Designing a minibinder against a tail fiber assembly protein

A methionine projects from a helix of the target, a tail fiber assembly protein from Gammaproteobacteria, toward the 80-residue binder. The site extends from this helix across a loop to an exposed strand edge.

Target sequence: MGFKKEIYQGVEYHFPDTFASAEDYLGSLGDTVVSPSIELEMQWEQVRLKRDRLIASTDWTQMTDAPLDDAKKAEFTAYRQALRDIPQNSSDPDAVVWPEKPTV

Starting binder: SPRPVNLFFDVPPGMSPVEIVRDLYRASPDEARRRIRRYFPDATDEMVDLAVLALEQGAPARFLRHSRGTPVIHWTVRVN

Computed backbone of the complex, before any changes:
Amino acid sequence: MGFKKEIYQGVEYHFPDTFASAEDYLGSLGDTVVSPSIELEMQWEQVRLKRDRLIASTDWTQMTDAPLDDAKKAEFTAYRQALRDIPQNSSDPDAVVWPEKPTV
Amino acid sequence: SPRPVNLFFDVPPGMSPVEIVRDLYRASPDEARRRIRRYFPDATDEMVDLAVLALEQGAPARFLRHSRGTPVIHWTVRVN
């Protein structure tokens, strides 16, 4: 058993191949199975974990011996500050705008 | 502008969709890829790549159920 890919009404869908079409699969779906408050809590958990991972992945750029010029090091410092400034208590985690990671 | 791609994973028998998603949230991208393949062994390589991208984007997981009762994990991922 596998999966299908279909463009349905201009949108790409991937779904189990036990259904003949995206329309049939979507027609089989019922209501959500978790409360909105649990979904929101999980979304904020995801935001915090992603932020912490992105900050950690750039720790090397802050070392004295990092192979970066001053301008590039400043780009990473600003990136890390933008990550720290992401609001954690807003009502809408989907509104989070992730800063663009500098390139080396 | 990025285009939406919708992924639907039927949850294997005896597994909790919330527990699967929380487990994926705790993983690095490389580990998340391995875990998705373990949870969904029939997923295509394209679906696995798109699911990892959805996690990296912070796309919210939606939790649905088929009329027959099978739980479903849904992501909408944005692709350039």

All structures and outcomes here are model predictions, untested by experiment. Every substitution is in the binder, and each variant is compared with the running best, initially the starting design.

Q: Glycine 58 grazes target Gln46, while histidine 66 touches target Phe19 and hydrogen-bonds to target Tyr25 and Ser28. Does the variant with glycine 58 to tyrosine and histidine 66 to aspartate lose affinity?

A: No, it gains predicted affinity and becomes the running best. Tyr58 makes a backbone hydrogen bond with target Gln46 and lies against Leu49 and Lys50, while Asp66 keeps only target Phe19. The ring's added surface may outweigh the lost bonds, but neither substitution is isolated.

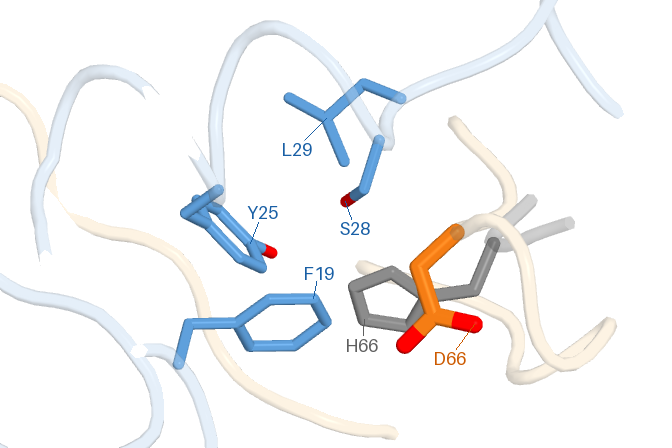
Histidine 66 to aspartate near target Phe19, Tyr25 and Ser28, with the old side chain gray, the new one orange and target residues blue. Throughout, dashed lines are the polar contacts of just the one model drawn; some don't hold up in repeat predictions, and the text doesn't count them.

Q: Arginine 3 forms a salt bridge with target Glu12, which valine 5 also touches. Good or bad for binding: arginine 3 to histidine with valine 5 to isoleucine?

A: Neither, by prediction, so the running best stays. Ile5 keeps its contact and His3 has no lasting one, suggesting that the bridge contributes little.

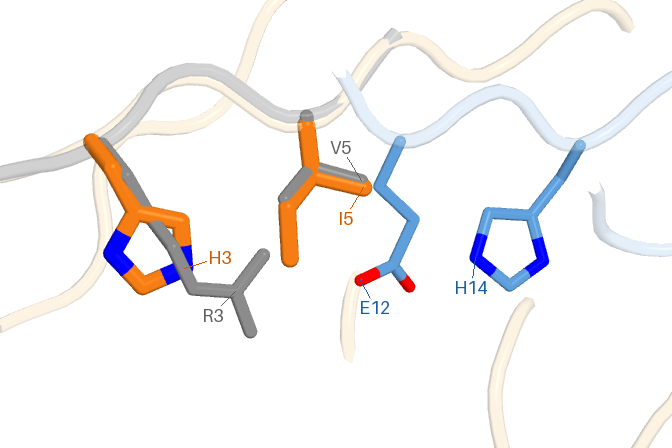
Arginine 3 to histidine and valine 5 to isoleucine near target Glu12 and His14.

Q: Proline 60 brushes target Gln43 and Gln46, and aspartate 66 rests on target Phe19. Are proline 60 to leucine and aspartate 66 to asparagine together a help, a hindrance, or neither?

A: A predicted hindrance, and they are dropped. Leu60 meets both glutamines and target Asp94, but Asn66 loosens from Phe19, and binder Tyr25 loses its hydrogen bonds with target Gln46 and Arg53. Those losses may outweigh the added packing.

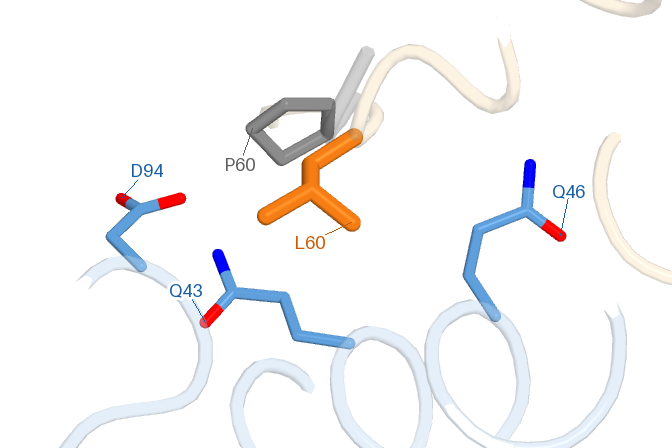
Proline 60 to leucine near target Gln43, Gln46 and Asp94.

Q: Aspartate 10 touches target Pro16, and alanine 59 has a backbone hydrogen bond with target Gln46. What would you expect from aspartate 10 to threonine with alanine 59 to methionine?

A: Expect roughly unchanged binding; neither is kept. Thr10 only skims Pro16, while Met59 retains the backbone bond. The aspartate appears dispensable in this pairing.

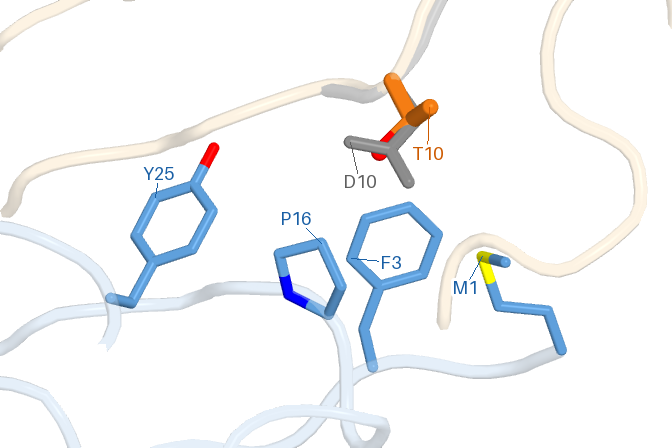
Aspartate 10 to threonine near target Phe3, Pro16 and Tyr25.

Q: Proline 4 grazes target Val11 and Glu12, and aspartate 42 touches target Met1. Is proline 4 to tyrosine with aspartate 42 to leucine favourable or unfavourable?

A: Neither; it looks neutral in the model and is set aside. Tyr4 stays peripheral, and Leu42 adds contact with target Gly2. A chain end is often mobile, so covering it may earn little.

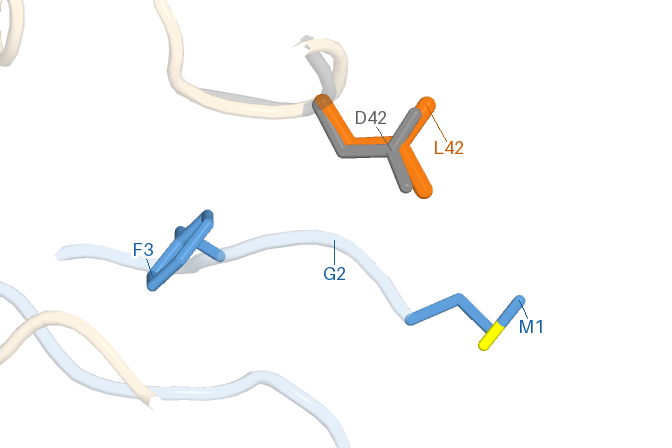
Aspartate 42 to leucine near target Met1, Gly2 and Phe3.

Q: Is alanine 59 to methionine alone, at the backbone hydrogen bond with target Gln46, expected to increase affinity?

A: No; no change is expected, and alanine stays. The bond persists, as one made by the backbone can when the side chain changes.

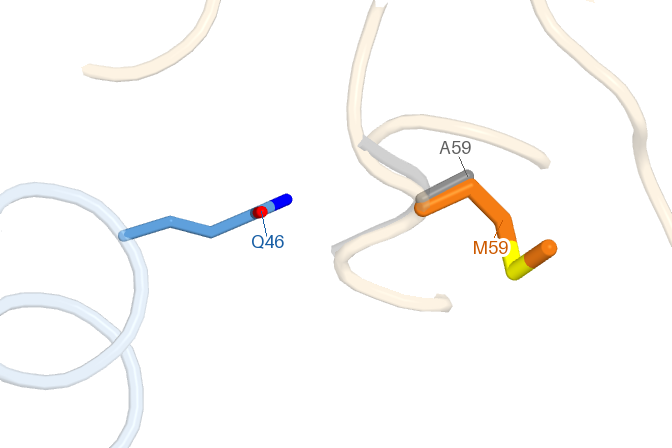
Alanine 59 to methionine beside target Gln46.

Q: Alanine 59 bonds to target Gln46, and valine 72 just reaches target Tyr25. Does the variant with alanine 59 to glutamine and valine 72 to tryptophan lose affinity?

A: Yes, much predicted affinity is lost, and it is discarded. Gln59 loses the bond. Trp72 presses against target Pro16 and Tyr25, while binder Asp10 leaves Pro16 and binder Phe8 leaves target Phe15. The bulky ring may crowd its neighbours, though the glutamine could share responsibility.

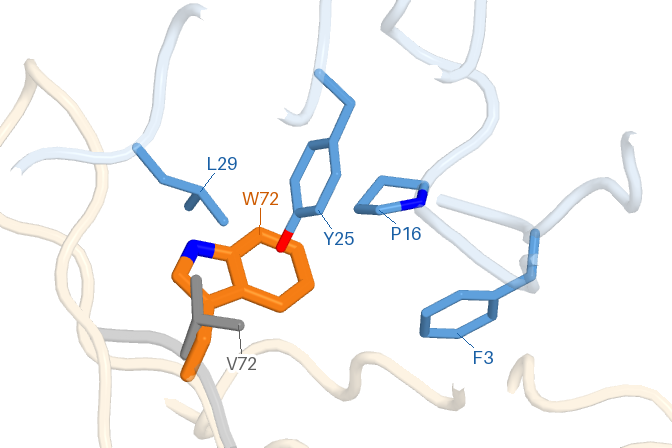
Valine 72 to tryptophan near target Pro16, Tyr25 and Leu29.

Q: Phenylalanine 8 nestles among target Tyr13, Phe15, Tyr25, Leu26 and Leu29, and arginine 22 forms salt bridges with target Glu41 and Glu45. Good or bad for binding: phenylalanine 8 to valine with arginine 22 to leucine?

A: Bad, the model predicts, so both are dropped. Val8 keeps the backbone pairing with target His14 but no longer reaches Tyr13 or the leucines. Leu22 touches target Met42 and Glu45 but has no charge to offer. Either an underfilled pocket or the missing bridges could explain the decline.

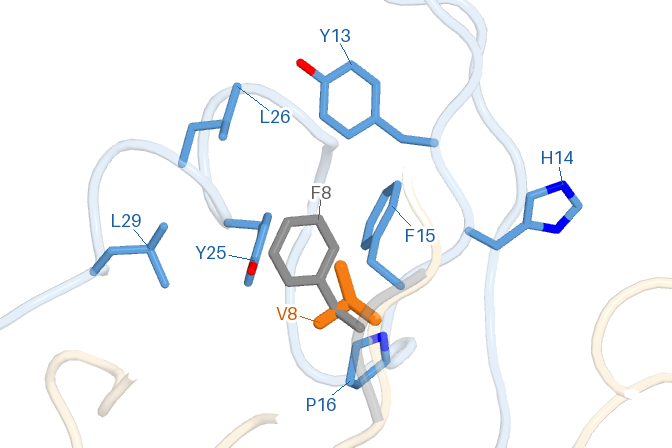
Phenylalanine 8 to valine among target Tyr13, Phe15, Tyr25, Leu26 and Leu29.

Q: Leucine 7 lies against target His14, and arginine 22 pairs with target Glu41 and Glu45. What is your verdict on leucine 7 to serine with arginine 22 to tyrosine: help, hindrance, or neither?

A: A large predicted hindrance, and the running best stands. Ser7 scarcely reaches His14, and Tyr22 trades the salt bridges for contact with target Met42 and Glu45. Losing nonpolar cover on the strand and charge pairing on the helix plausibly both cost something.

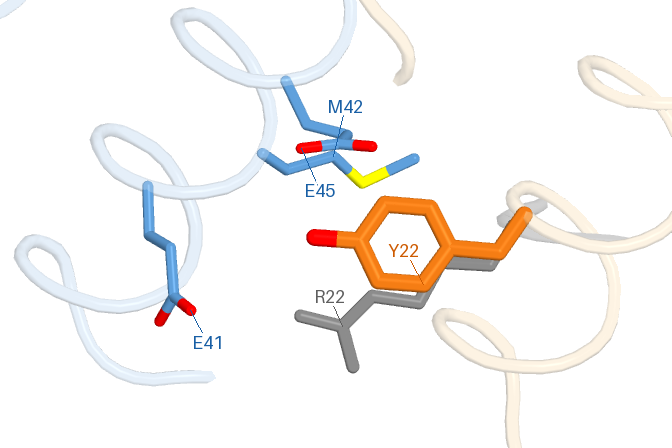
Arginine 22 to tyrosine near target Glu41, Met42 and Glu45.

Q: Aspartate 10 touches target Pro16. Phenylalanine 63 covers target Val34 and Met42 and makes backbone hydrogen bonds with target Thr32 and Val33. What would you expect from aspartate 10 to methionine with phenylalanine 63 to aspartate?

A: Expect much weaker binding; the pair is discarded. Met10 touches target Met1 and Pro16, but Asp63 loses the backbone bonds and most of the packing. A short, charged side chain on a greasy patch near target Glu39 is the likelier cause, though it is not isolated.

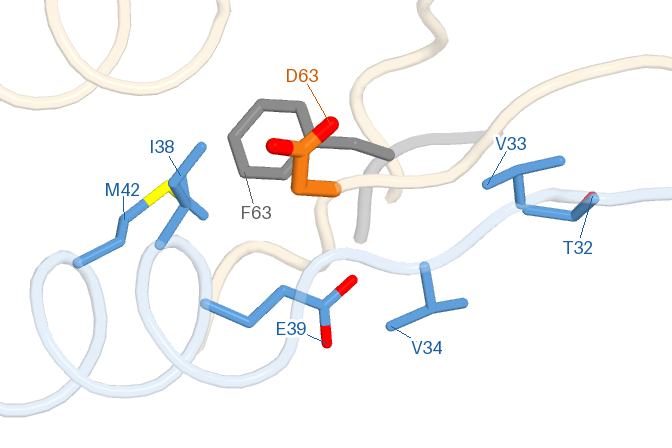
Phenylalanine 63 to aspartate near target Val33, Val34, Glu39 and Met42.

Q: Beside phenylalanine 63 and its Val34 and Met42 patch, leucine 64 skims the target loop from Leu29 to Val33. Is phenylalanine 63 to leucine with leucine 64 to tryptophan favourable or unfavourable?

A: Unfavourable in the prediction, and not kept. Leu63 still covers the patch but loses the backbone pairing with target Val33, while Trp64 leans on target Leu29. Either substitution might nudge this binder strand out of alignment.

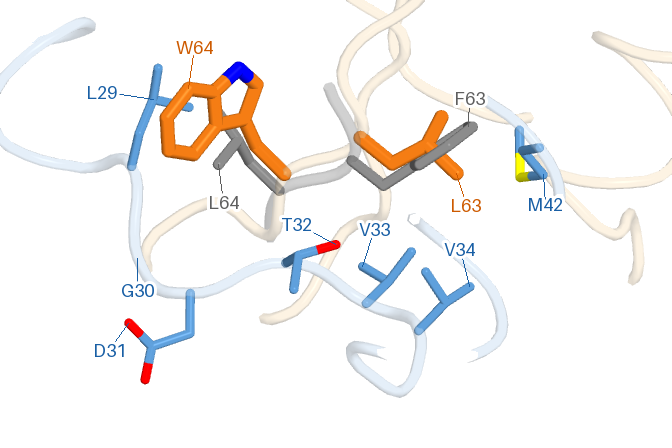
Phenylalanine 63 to leucine and leucine 64 to tryptophan near target Leu29, Val33, Val34 and Met42.

Q: Phenylalanine 9 makes only glancing contact with target Phe3. Is phenylalanine 9 to tryptophan expected to increase affinity?

A: No; no change is expected, and phenylalanine stays. The larger ring engages Phe3 just as lightly, so its extra surface apparently goes unused.

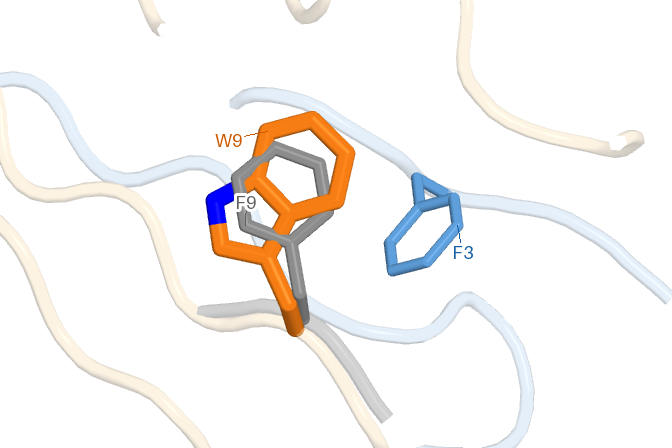
Phenylalanine 9 to tryptophan beside target Phe3.

Q: Arginine 3 pairs with target Glu12. Does the arginine 3 to lysine variant lose affinity?

A: No, predicted affinity is preserved, and the running best is unchanged. Lys3 keeps the charge but makes no persistent contact, again suggesting that this bridge near the binder's terminus is optional.

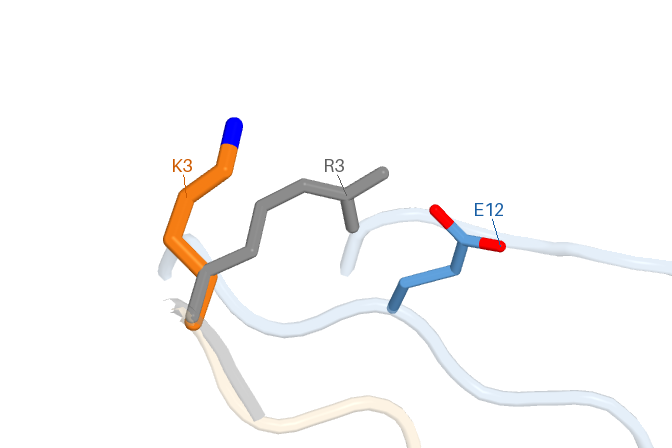
Arginine 3 to lysine beside target Glu12.

Q: Leucine 7 touches target His14, and tyrosine 58 engages target Gln46, Leu49 and Lys50. Good or bad for binding: leucine 7 to histidine with tyrosine 58 to histidine?

A: Bad, by prediction, and both are dropped. His7 hardly meets His14, and His58 retains only Lys50. Both positions may prefer a less polar side chain, but their effects cannot be separated.

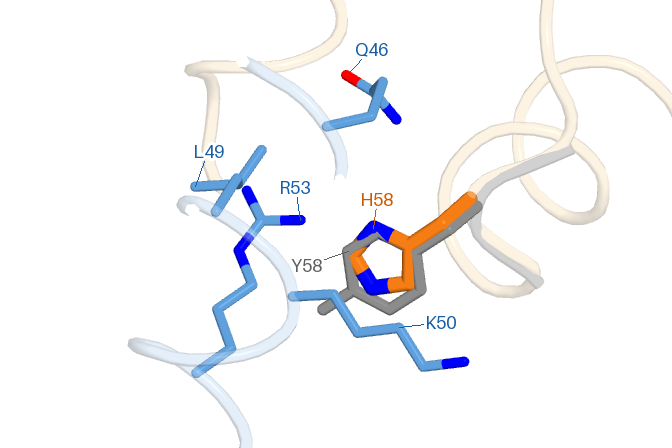
Tyrosine 58 to histidine near target Gln46, Leu49 and Lys50.

Q: Leucine 7 rests on target His14 and valine 21 on target Met42. Would you call leucine 7 to serine with valine 21 to tryptophan a help, a hindrance, or neither?

A: A severe hindrance in the model, so it is discarded. Ser7 loses His14, and although Trp21 still touches Met42, the binder shifts position and its Phe8 loses the backbone pairing with His14. An oversized wedge at the helix and a loosened strand could each contribute.

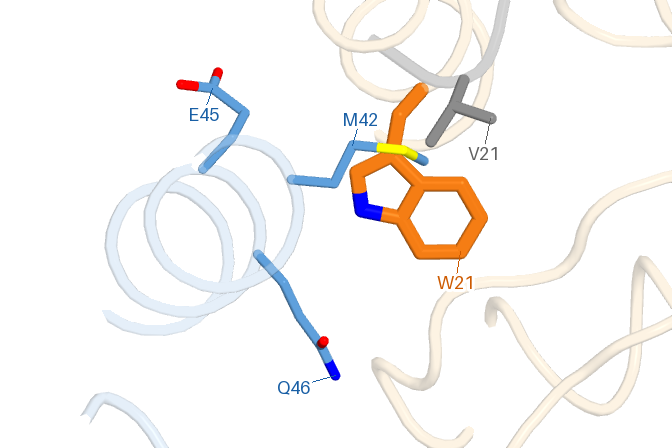
Valine 21 to tryptophan near target Met42, Glu45 and Gln46, with the old binder laid onto the new pose.

Q: Proline 4 grazes target Val11 and Glu12. Arginine 65 touches target Val33 and pairs its backbone with target Gly30. What would you expect from proline 4 to lysine with arginine 65 to alanine?

A: Expect stronger binding, probably; this becomes the running best. Lys4 remains peripheral, and Ala65 keeps the backbone bond while giving up Val33. The contacts do not explain the gain or show which substitution supplies it.

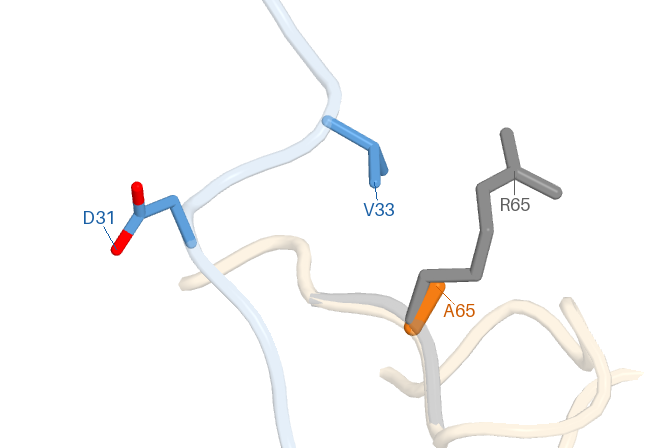
Arginine 65 to alanine near target Asp31 and Val33.

Q: The binder's tyrosine 25 lies against and hydrogen-bonds to target Gln46, with a backbone bond to target Arg53. Is tyrosine 25 to arginine favourable or unfavourable?

A: Favourable, as predicted, and it is carried forward. Arg25 keeps the same contacts. Nearby, binder Arg22 settles against target Met42, and binder Tyr58 trades target Leu49 for closer packing with Gln46. A flexible hydrogen-bond donor may let these neighbours fit better.

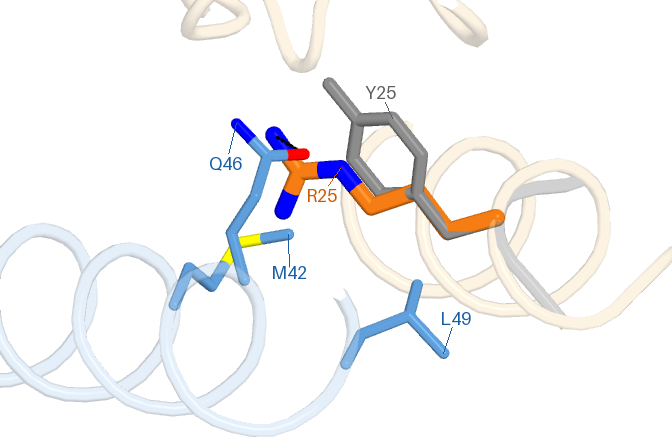
Tyrosine 25 to arginine near target Met42, Gln46 and Leu49.

Q: Phenylalanine 63 covers target Val34 and Met42, with backbone bonds to target Thr32 and Val33. Is phenylalanine 63 to methionine expected to increase affinity?

A: No; no change is expected, and phenylalanine stays. Met63 preserves both packing and bonds, suggesting that the patch needs nonpolar bulk but not necessarily a ring.

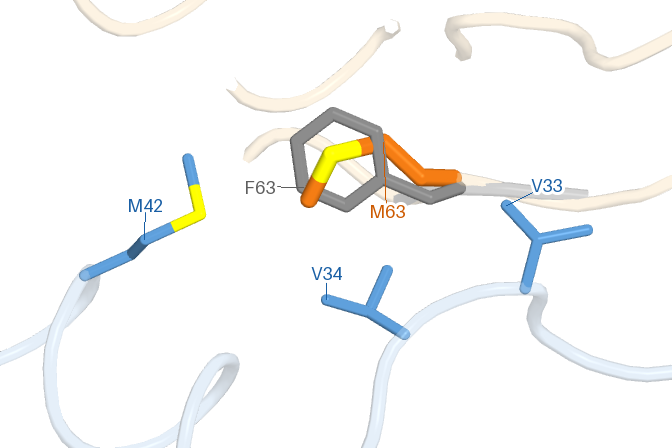
Phenylalanine 63 to methionine near target Val33, Val34 and Met42.

The overall best carries proline 4 to lysine, tyrosine 25 to arginine, glycine 58 to tyrosine, arginine 65 to alanine and histidine 66 to aspartate. It is predicted to bind far better than the start, with a confidently modelled interface.

Final binder: SPRKVNLFFDVPPGMSPVEIVRDLRRASPDEARRRIRRYFPDATDEMVDLAVLALEQYAPARFLADSRGTPVIHWTVRVN

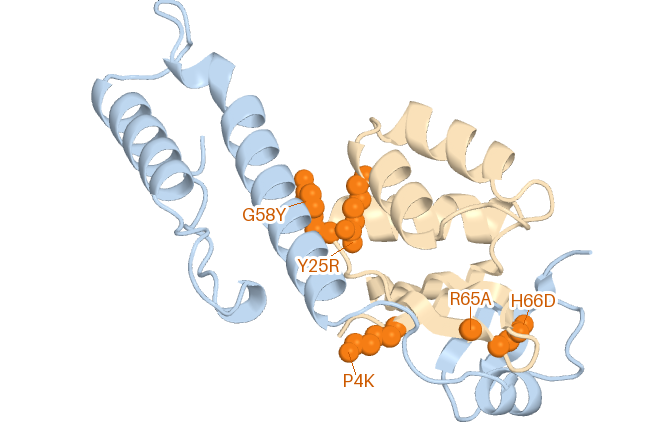
The final complex, with the target pale blue, the binder pale orange and side chains that differ from the start as orange spheres.

The predictions favor a binder that pairs its backbone with the target at two places, the strand at Glu12 and His14 and the stretch from Ser28 to Val33. At the first, they favor nonpolar Leu7 over target His14 and aromatic Phe8 in the pocket lined by target Tyr13, Phe15, Tyr25, Leu26 and Leu29. At the second, binder position 63 suits phenylalanine or methionine against target Val34 and Met42. Along the target helix, they favor compact Val21 beside Met42, positive Arg22 facing Glu41 and Glu45, Arg25 bonding to Gln46, and Tyr58 across Gln46 and Lys50.

Binder positions 3 and 9 tolerate the substitutions tried. The choices to avoid, all inferred from paired substitutions, are polar side chains at 7, a small one at 8, loss of charge at 22, aspartate at 63, and tryptophan at 21, 64 or 72.